# Side-chain replacements in a minibinder against a Bacteroidales tetratricopeptide repeat protein

The target is a tetratricopeptide repeat-containing protein from Bacteroidales.

Target sequence: MMEKKSYDDLYDALEHCKVDSEEEFELYKEMVAICEDGIKDFRDDLEDDGARGFMPLEVDHYAAPMDNLSRIYMKRGEHDKALHLLEQVMPMYRILEIFEKKYTYQRCYALKAMAECLDKLGRDNMAILCKYELKHLQQEVLESRENAGSCFK

Starting binder sequence: MKEKIEEVIKELEEAAKKRGWTPKIKIKEYSVIVDIIDSATGELLYVYTTGLKDKNWEPLSLKNTYDILQKVLNIVKEEN

The predicted pose of the binder on its target:
Amino acid sequence: MMEKKSYDDLYDALEHCKVDSEEEFELYKEMVAICEDGIKDFRDDLEDDGARGFMPLEVDHYAAPMDNLSRIYMKRGEHDKALHLLEQVMPMYRILEIFEKKYTYQRCYALKAMAECLDKLGRDNMAILCKYELKHLQQEVLESRENAGSCFK
Amino acid sequence: MKEKIEEVIKELEEAAKKRGWTPKIKIKEYSVIVDIIDSATGELLYVYTTGLKDKNWEPLSLKNTYDILQKVLNIVKEEN
């Protein structure tokens, strides 16, 4: 049996490969396969509280490679594959932002990417709902900054 | 508070209906899941899934549940 590379081995290889190379693409696909296997019950387990078993570090550990690979798929015009990854990532970011504000920004970027994929795929109603969520999220961020600015008047 | 949750669910159903959508809402001890379905085709258009109040993994309060549902209502009510 051939020994598979670990997540850490793939991470190390990615740090040394050329950006936008075929090597990078293949490495991300291998890493994401591990991530998808690690979170395959995540969506289904939300109904059974399985998601509470994921620590924020573990959730981010899985979400980041999937988000990155989705962008590579988008560059290659494979919007259906990008959308598949973004749909898995979105619930992870909604949970992660409870713990850290930076994930609110990551959710914004992911929603923009998701909406673009949905537009390219002709899924207008899905794209509209995605864009509505994005608009409300951006408004929440803006209002939070305005309130902080008001305190410094 | 249970009455406010029932009211927001009703508002969500009414707002979605105006768009030709049907929400399917699952309220769990630790999560809220809202699917938005195209009423005519049955196509799943949107999933809003979130849970957890904080890093201590405590059950959602009634207020937490209400706030999550209100966020989804605001998304569905958005006019462009």

All structures here are computed, so every effect on binding is a prediction and not a measurement.

## 1. Y46R

With Y46R in the starting binder, our first template, predicted affinity falls. Y46 sits on the binder's third strand, where it rests against target L129 and hydrogen-bonds to target E133. Arginine could in principle pair with that glutamate, but is probably a poor substitute for a ring against the leucine. The candidate has no reliable pose in which to check this, and the template stands.

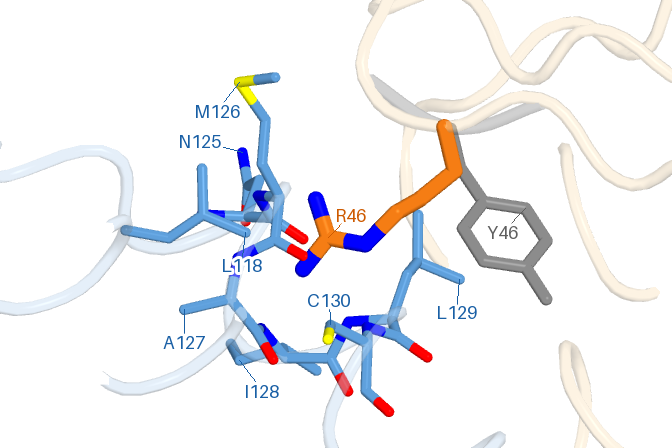
Y46R laid onto the template's pose, with the old side chain in gray, the new one in orange, and target residues including N125, M126 and L129 in blue. Dashes in these pictures mark polar contacts in a single prediction; only those that persist from model to model count as bonds in the text.

## 2. I75K

I75K is predicted to be very harmful. In the template, this isoleucine on the second helix lies against target Y132 and E133. The candidate cannot be placed with confidence, but I suspect the site needs compact nonpolar bulk more than a positive charge beside E133.

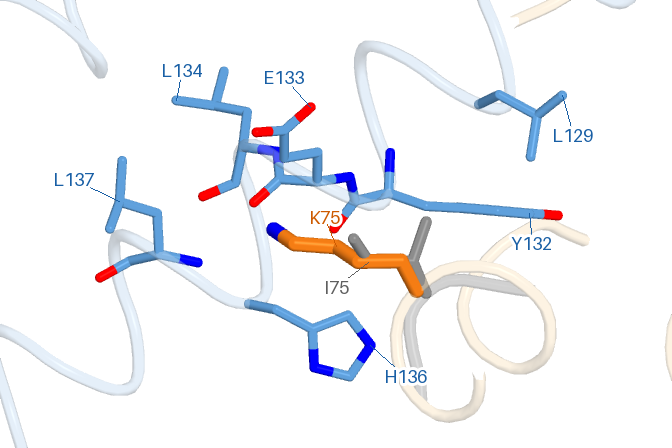
I75K overlaid on the template's pose, near target Y132, E133 and H136.

## 3. E43P and N80Y

Together, E43P and N80Y have a strongly negative predicted effect. Both are loop positions at the margin of the interface: binder E43 grazes target R123 and M126, and binder N80 grazes target Y132. Such light contacts do not explain the loss, and no dependable complex emerges. Proline might distort its loop, but neither replacement is tested alone.

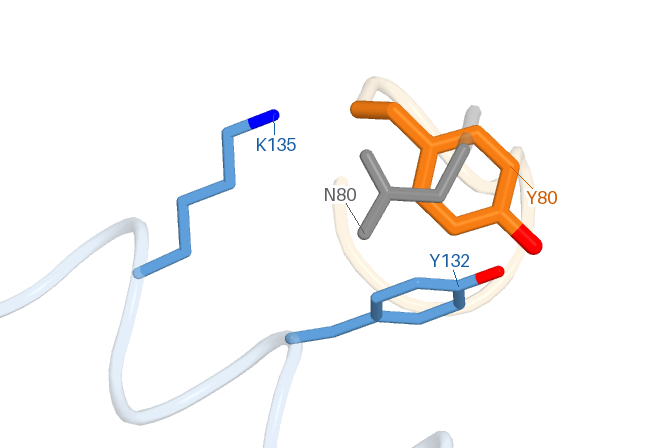
N80Y superimposed on the template's pose, beside target Y132 and K135.

## 4. Y46F

Predicted affinity falls sharply with Y46F. Phenylalanine keeps the ring that meets target L129 and lacks only the hydroxyl that bonds to target E133. Although the candidate's pose is uncertain, so large a penalty for so small a change suggests that the hydrogen bond matters a great deal.

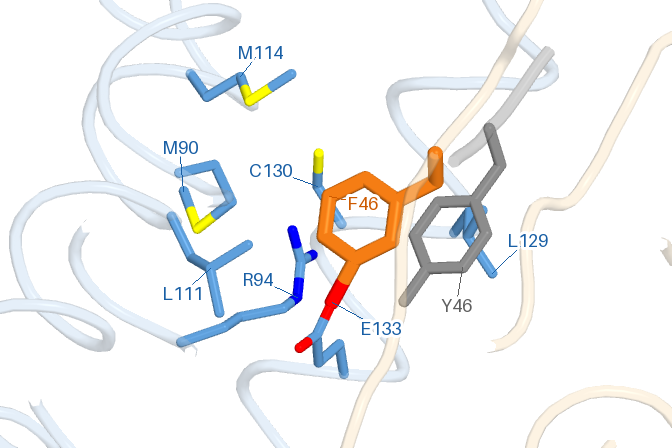
Y46F with surrounding target residues, including R94, L129 and E133.

## 5. Y46I

Y46I is expected to hurt badly. Isoleucine is hydrophobic and generally comfortable in a strand, but it offers neither a flat ring to target L129 nor a hydrogen-bond donor to target E133. No convincing binding mode is found, and nonpolar character alone appears insufficient here.

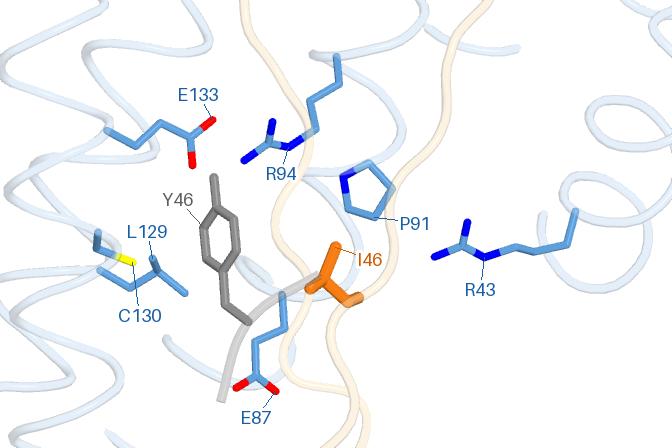
Y46I among target residues including P91, R94, L129 and E133.

## 6. Y46N

The predicted effect of Y46N is strongly negative. Asparagine can donate a hydrogen bond, but is probably too short to reach target E133 as tyrosine does, and its placement is unresolved. Arginine costs the least of these replacements at binder position 46, which would fit a need for a donor at the end of a long side chain.

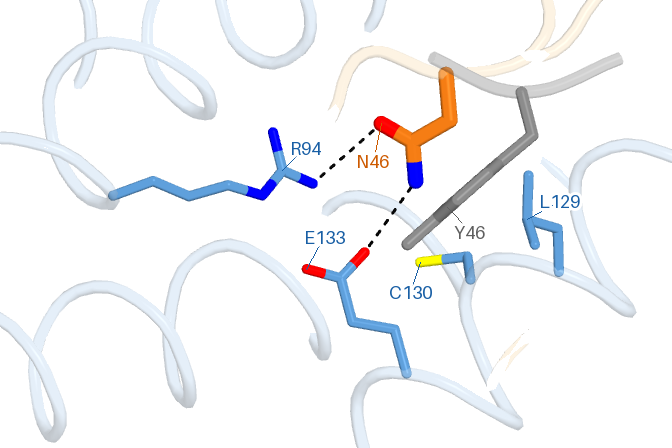
Y46N with target R94, L129, C130 and E133.

## 7. T49P

T49P is predicted to be harmful. The template's threonine, on the third strand, leans on target L46, while the proline candidate has no trustworthy pose. Proline removes a backbone NH and restricts the chain's angles, so it may disturb the strand that also presents binder Y46 and Y48.

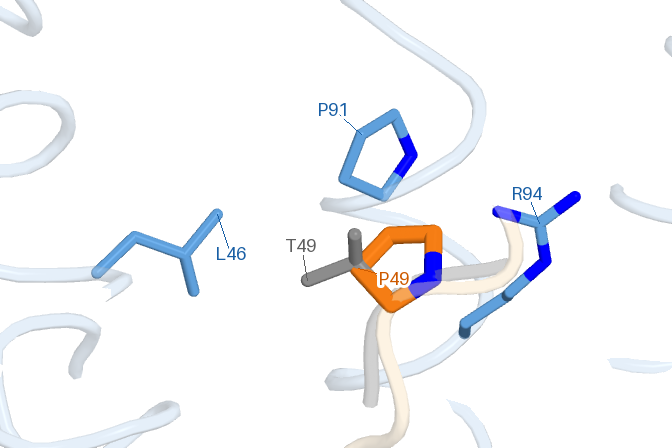
T49P beside target L46, P91 and R94.

## 8. V47Y and I75D

When V47Y and I75D are combined, predicted affinity falls steeply. Binder V47, on the third strand, only brushes target R94, whereas binder I75 sits against target Y132 and E133. Aspartate would put a negative charge near E133, and tyrosine may be too large for the valine's place. With no settled pose and both changes made at once, the blame cannot be divided.

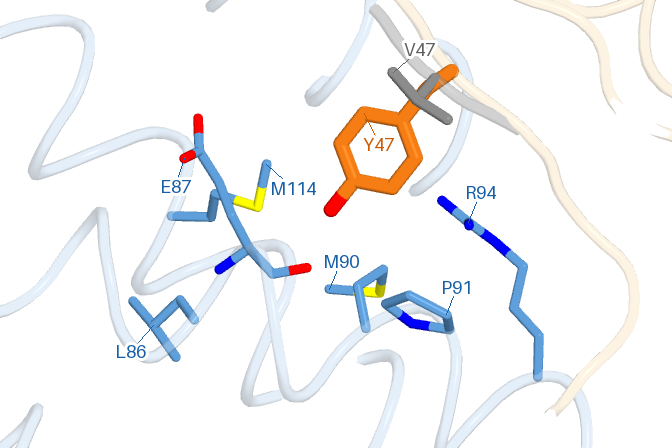
V47Y laid onto the template's pose, near target E87, M90, P91 and R94.

## 9. V47L

V47L is expected to hurt. The valine's glancing contact with target R94 hardly accounts for that, and the leucine's contacts cannot be assigned reliably. One possibility is that the strand prefers a small, β-branched residue here. The starting design remains the template.

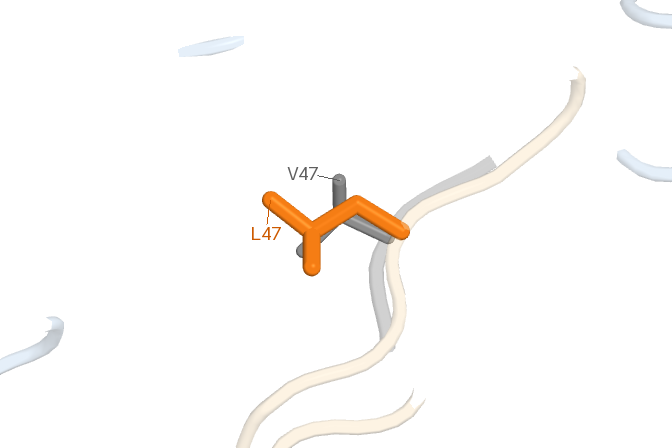
V47L, with no target residue close enough to be drawn.

## 10. Y48R and E78V

The pair Y48R and E78V is predicted to be very harmful. Binder Y48 lies against target R94 and E133. Binder E78, just past the second helix, meets target Y132, forms a salt bridge with K135 and hydrogen-bonds to H136. An arginine could be repelled by target R94, and valine cannot make the glutamate's polar side-chain interactions. Either may contribute, though the candidate gives no firm structure to judge by.

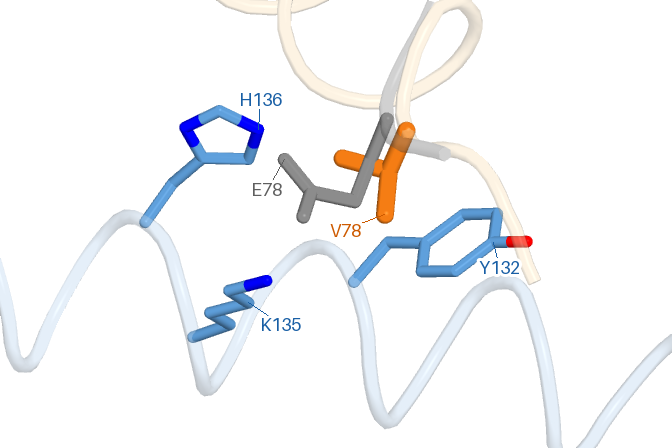
E78V overlaid on the template's pose, with target Y132, K135 and H136.

## 11. L44K and L52F

With L44K and L52F, predicted affinity rises substantially, and this candidate becomes the template. Both positions are in binder loops. Residue 44 only skims target M126, whether leucine or lysine. L52 touches the target's hydrophobic I95, I98 and F99, while F52 keeps just I98. Binder Y30 and W57 also lose their packing against target R52, and binder T49 against target L46.

These contacts do not explain the gain. The ring may suit the nonpolar patch, or lysine may be better at a probably exposed position, but the credit belongs to the pair.

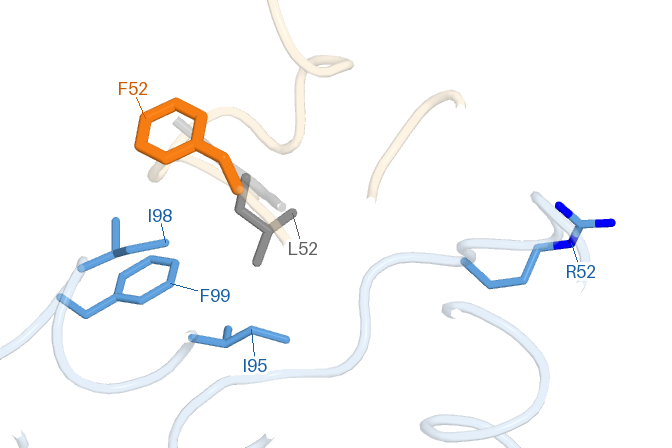
L52F with target R52, I95, I98 and F99.

## 12. W57P

On the new template, W57P has a negative predicted effect. This loop tryptophan lies across target F54, M55 and P56, whereas proline makes no persistent contact. Binder K55 also comes away from target F99. Losing the broad indole surface, perhaps along with the loop's shape, is the likely cost.

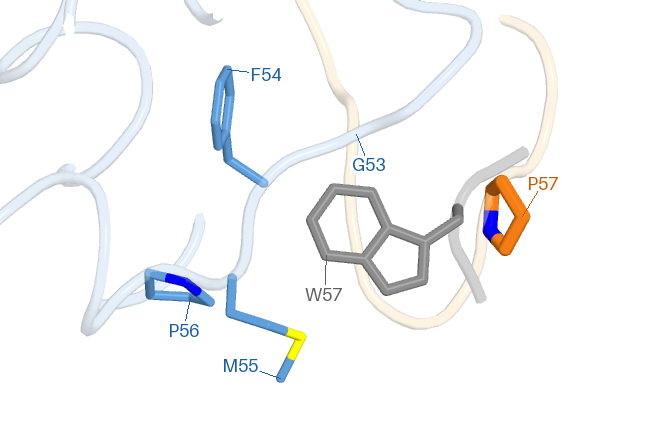
W57P beside target G53, F54, M55 and P56.

## 13. N74S

N74S is predicted to be harmless, with no clear benefit either. On the second helix, the asparagine rests on target H136, which the shorter serine scarcely reaches. Elsewhere, binder T49 regains target L46 and binder K71 forms a salt bridge with target E140. These shifts may offset one another, or the position may matter little. The template keeps N74.

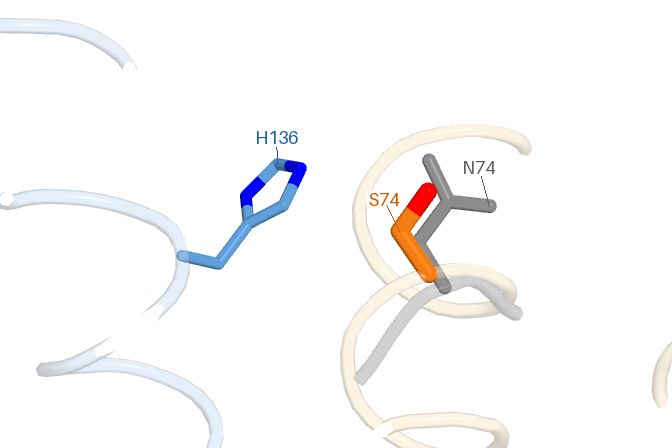
N74S next to target H136.

## 14. W21K

Predicted affinity falls a long way with W21K. The tryptophan, on the first strand, covers target L129, a leucine that binder I36 and Y46 also contact in the starting design. The lysine candidate finds no assured pose, plausibly because a flexible, charged side chain cannot fill the indole's place in this hydrophobic cluster.

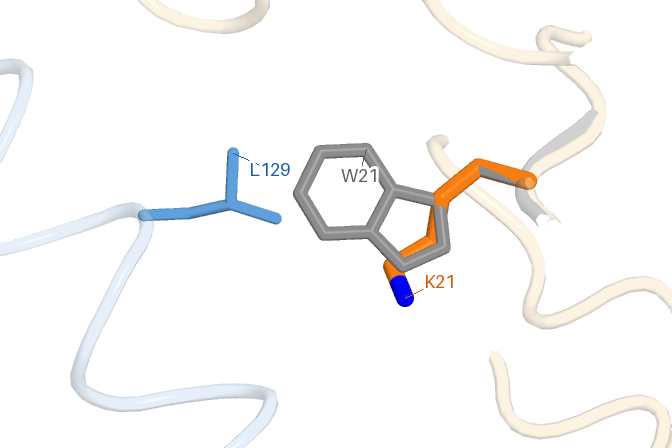
W21K superimposed on the template's pose, beside target L129.

## 15. F52K and E78Y

Making F52K and E78Y together is expected to hurt. Binder K52 still touches target I98. Binder Y78 lies against target Y132, K135 and H136, but the glutamate's salt bridge to K135 is gone. Binder K55 and W57 lose target F99 and P56, respectively, while binder T49 picks up target L46. The missing charge pair and the looser loop are both plausible causes, and neither replacement is kept.

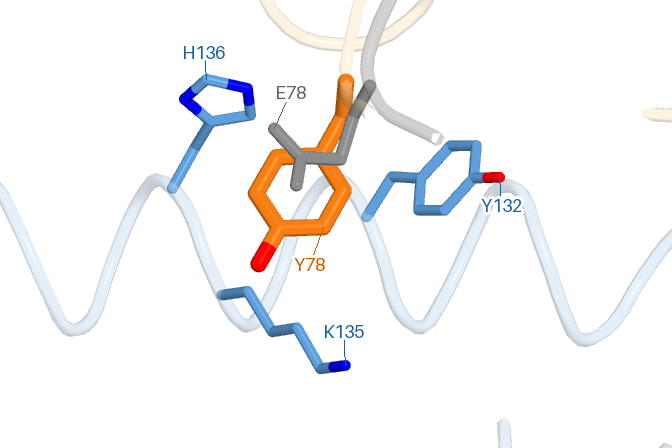
E78Y with target Y132, K135 and H136.

## 16. T49F

T49F is predicted to be helpful and is carried into the template. The threonine touches target P91, and its backbone hydrogen-bonds to target R94. Phenylalanine preserves both interactions and extends to target R43 and L46. In addition, binder Y48 gains a hydrogen bond to target R107 and binder F52 reaches target L46, although binder K28 slips off target D49. The ring seems to cover surface that threonine leaves open, without the backbone constraint of proline.

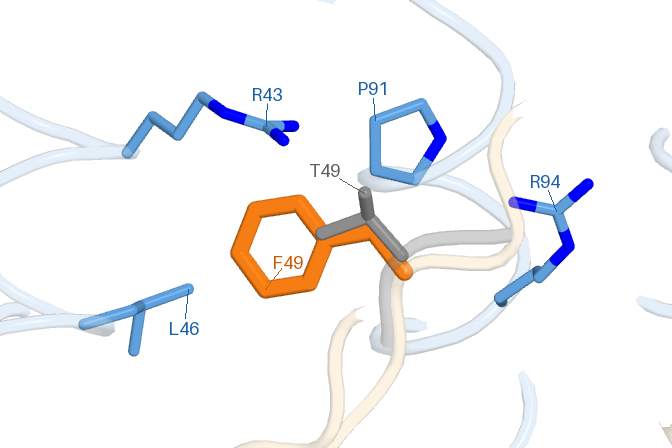
T49F among target R43, L46, P91 and R94.

## 17. R19K

The predicted effect of R19K is positive, so it too joins the template. At this stage either side chain, on the first helix, makes only passing contact with target Y132. Binder E78 gains packing against target H136, so the benefit may be indirect; the contacts at position 19 do not explain it.

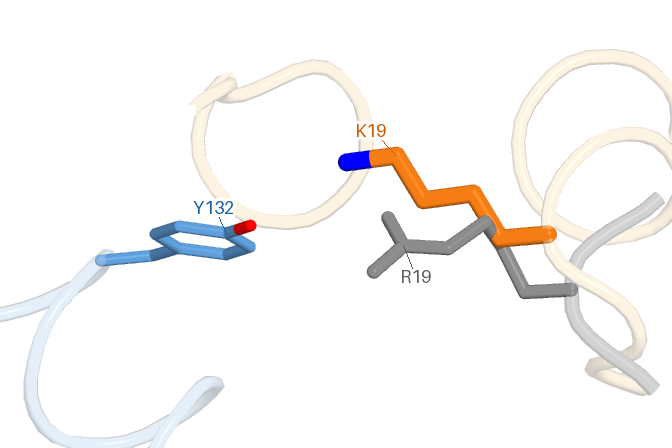
R19K near target Y132.

## 18. E78L

Predicted affinity falls with E78L, and the template keeps its glutamate. Leucine still lies against target Y132 and K135 and adds a backbone hydrogen bond to Y132, but it gives up the salt bridge to K135 and the packing and hydrogen bond with H136. Hydrogen bonds from binder S31 to the backbone of target L46, and from the backbone of binder N74 to target H136, also disappear. As a single replacement, this is the clearest sign that the glutamate's polar interactions count.

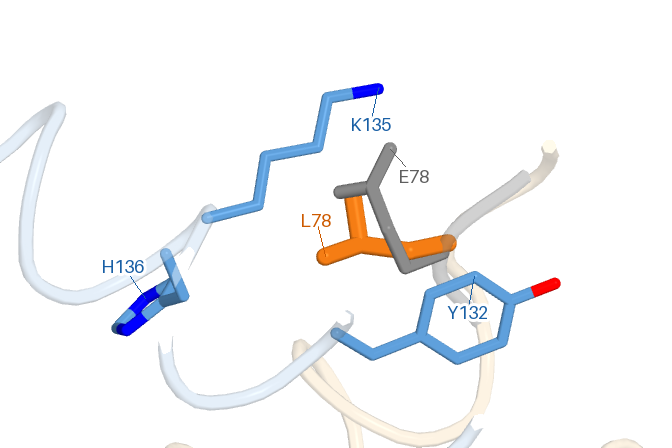
E78L with target Y132, K135 and H136.

## The resulting design and what the target wants

The best design is candidate 17. It carries R19K, L44K, T49F and L52F, and its predicted affinity is far above that of the starting binder.

Final binder sequence: MKEKIEEVIKELEEAAKKKGWTPKIKIKEYSVIVDIIDSATGEKLYVYFTGFKDKNWEPLSLKNTYDILQKVLNIVKEEN

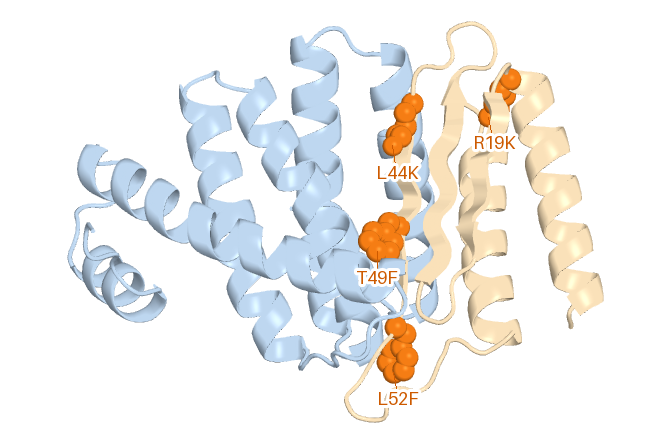
The whole final complex, with the target in pale blue, the binder in pale orange, and side chains that differ from the start as orange spheres.

The predictions favor an interface built on aromatic residues along the binder's third strand. Y46 supplies a ring for target L129 and a hydroxyl for target E133. F49 spreads over target R43, L46, E47 and P91 while its backbone bonds to R94. Between them, binder Y48 contacts target R94, R107 and E133, although it is never replaced alone.

Around that strand, the models prefer nonpolar bulk: binder W21 on target L129, binder I75 against target Y132 and E133, and tryptophan over proline at binder position 57. At binder position 78 they prefer a glutamate that can pair with target K135 and H136. Binder K44 and F52 are favored as a pair and K19 on its own, all without a clear structural reason, while position 74 accepts either asparagine or serine.

The predictions argue against charged side chains at binder positions 21 and 75, proline at 49, leucine at 47, and trading the glutamate at 78 for hydrophobic contact. They also warn against replacements that keep only part of Y46's chemistry, even one as conservative as phenylalanine.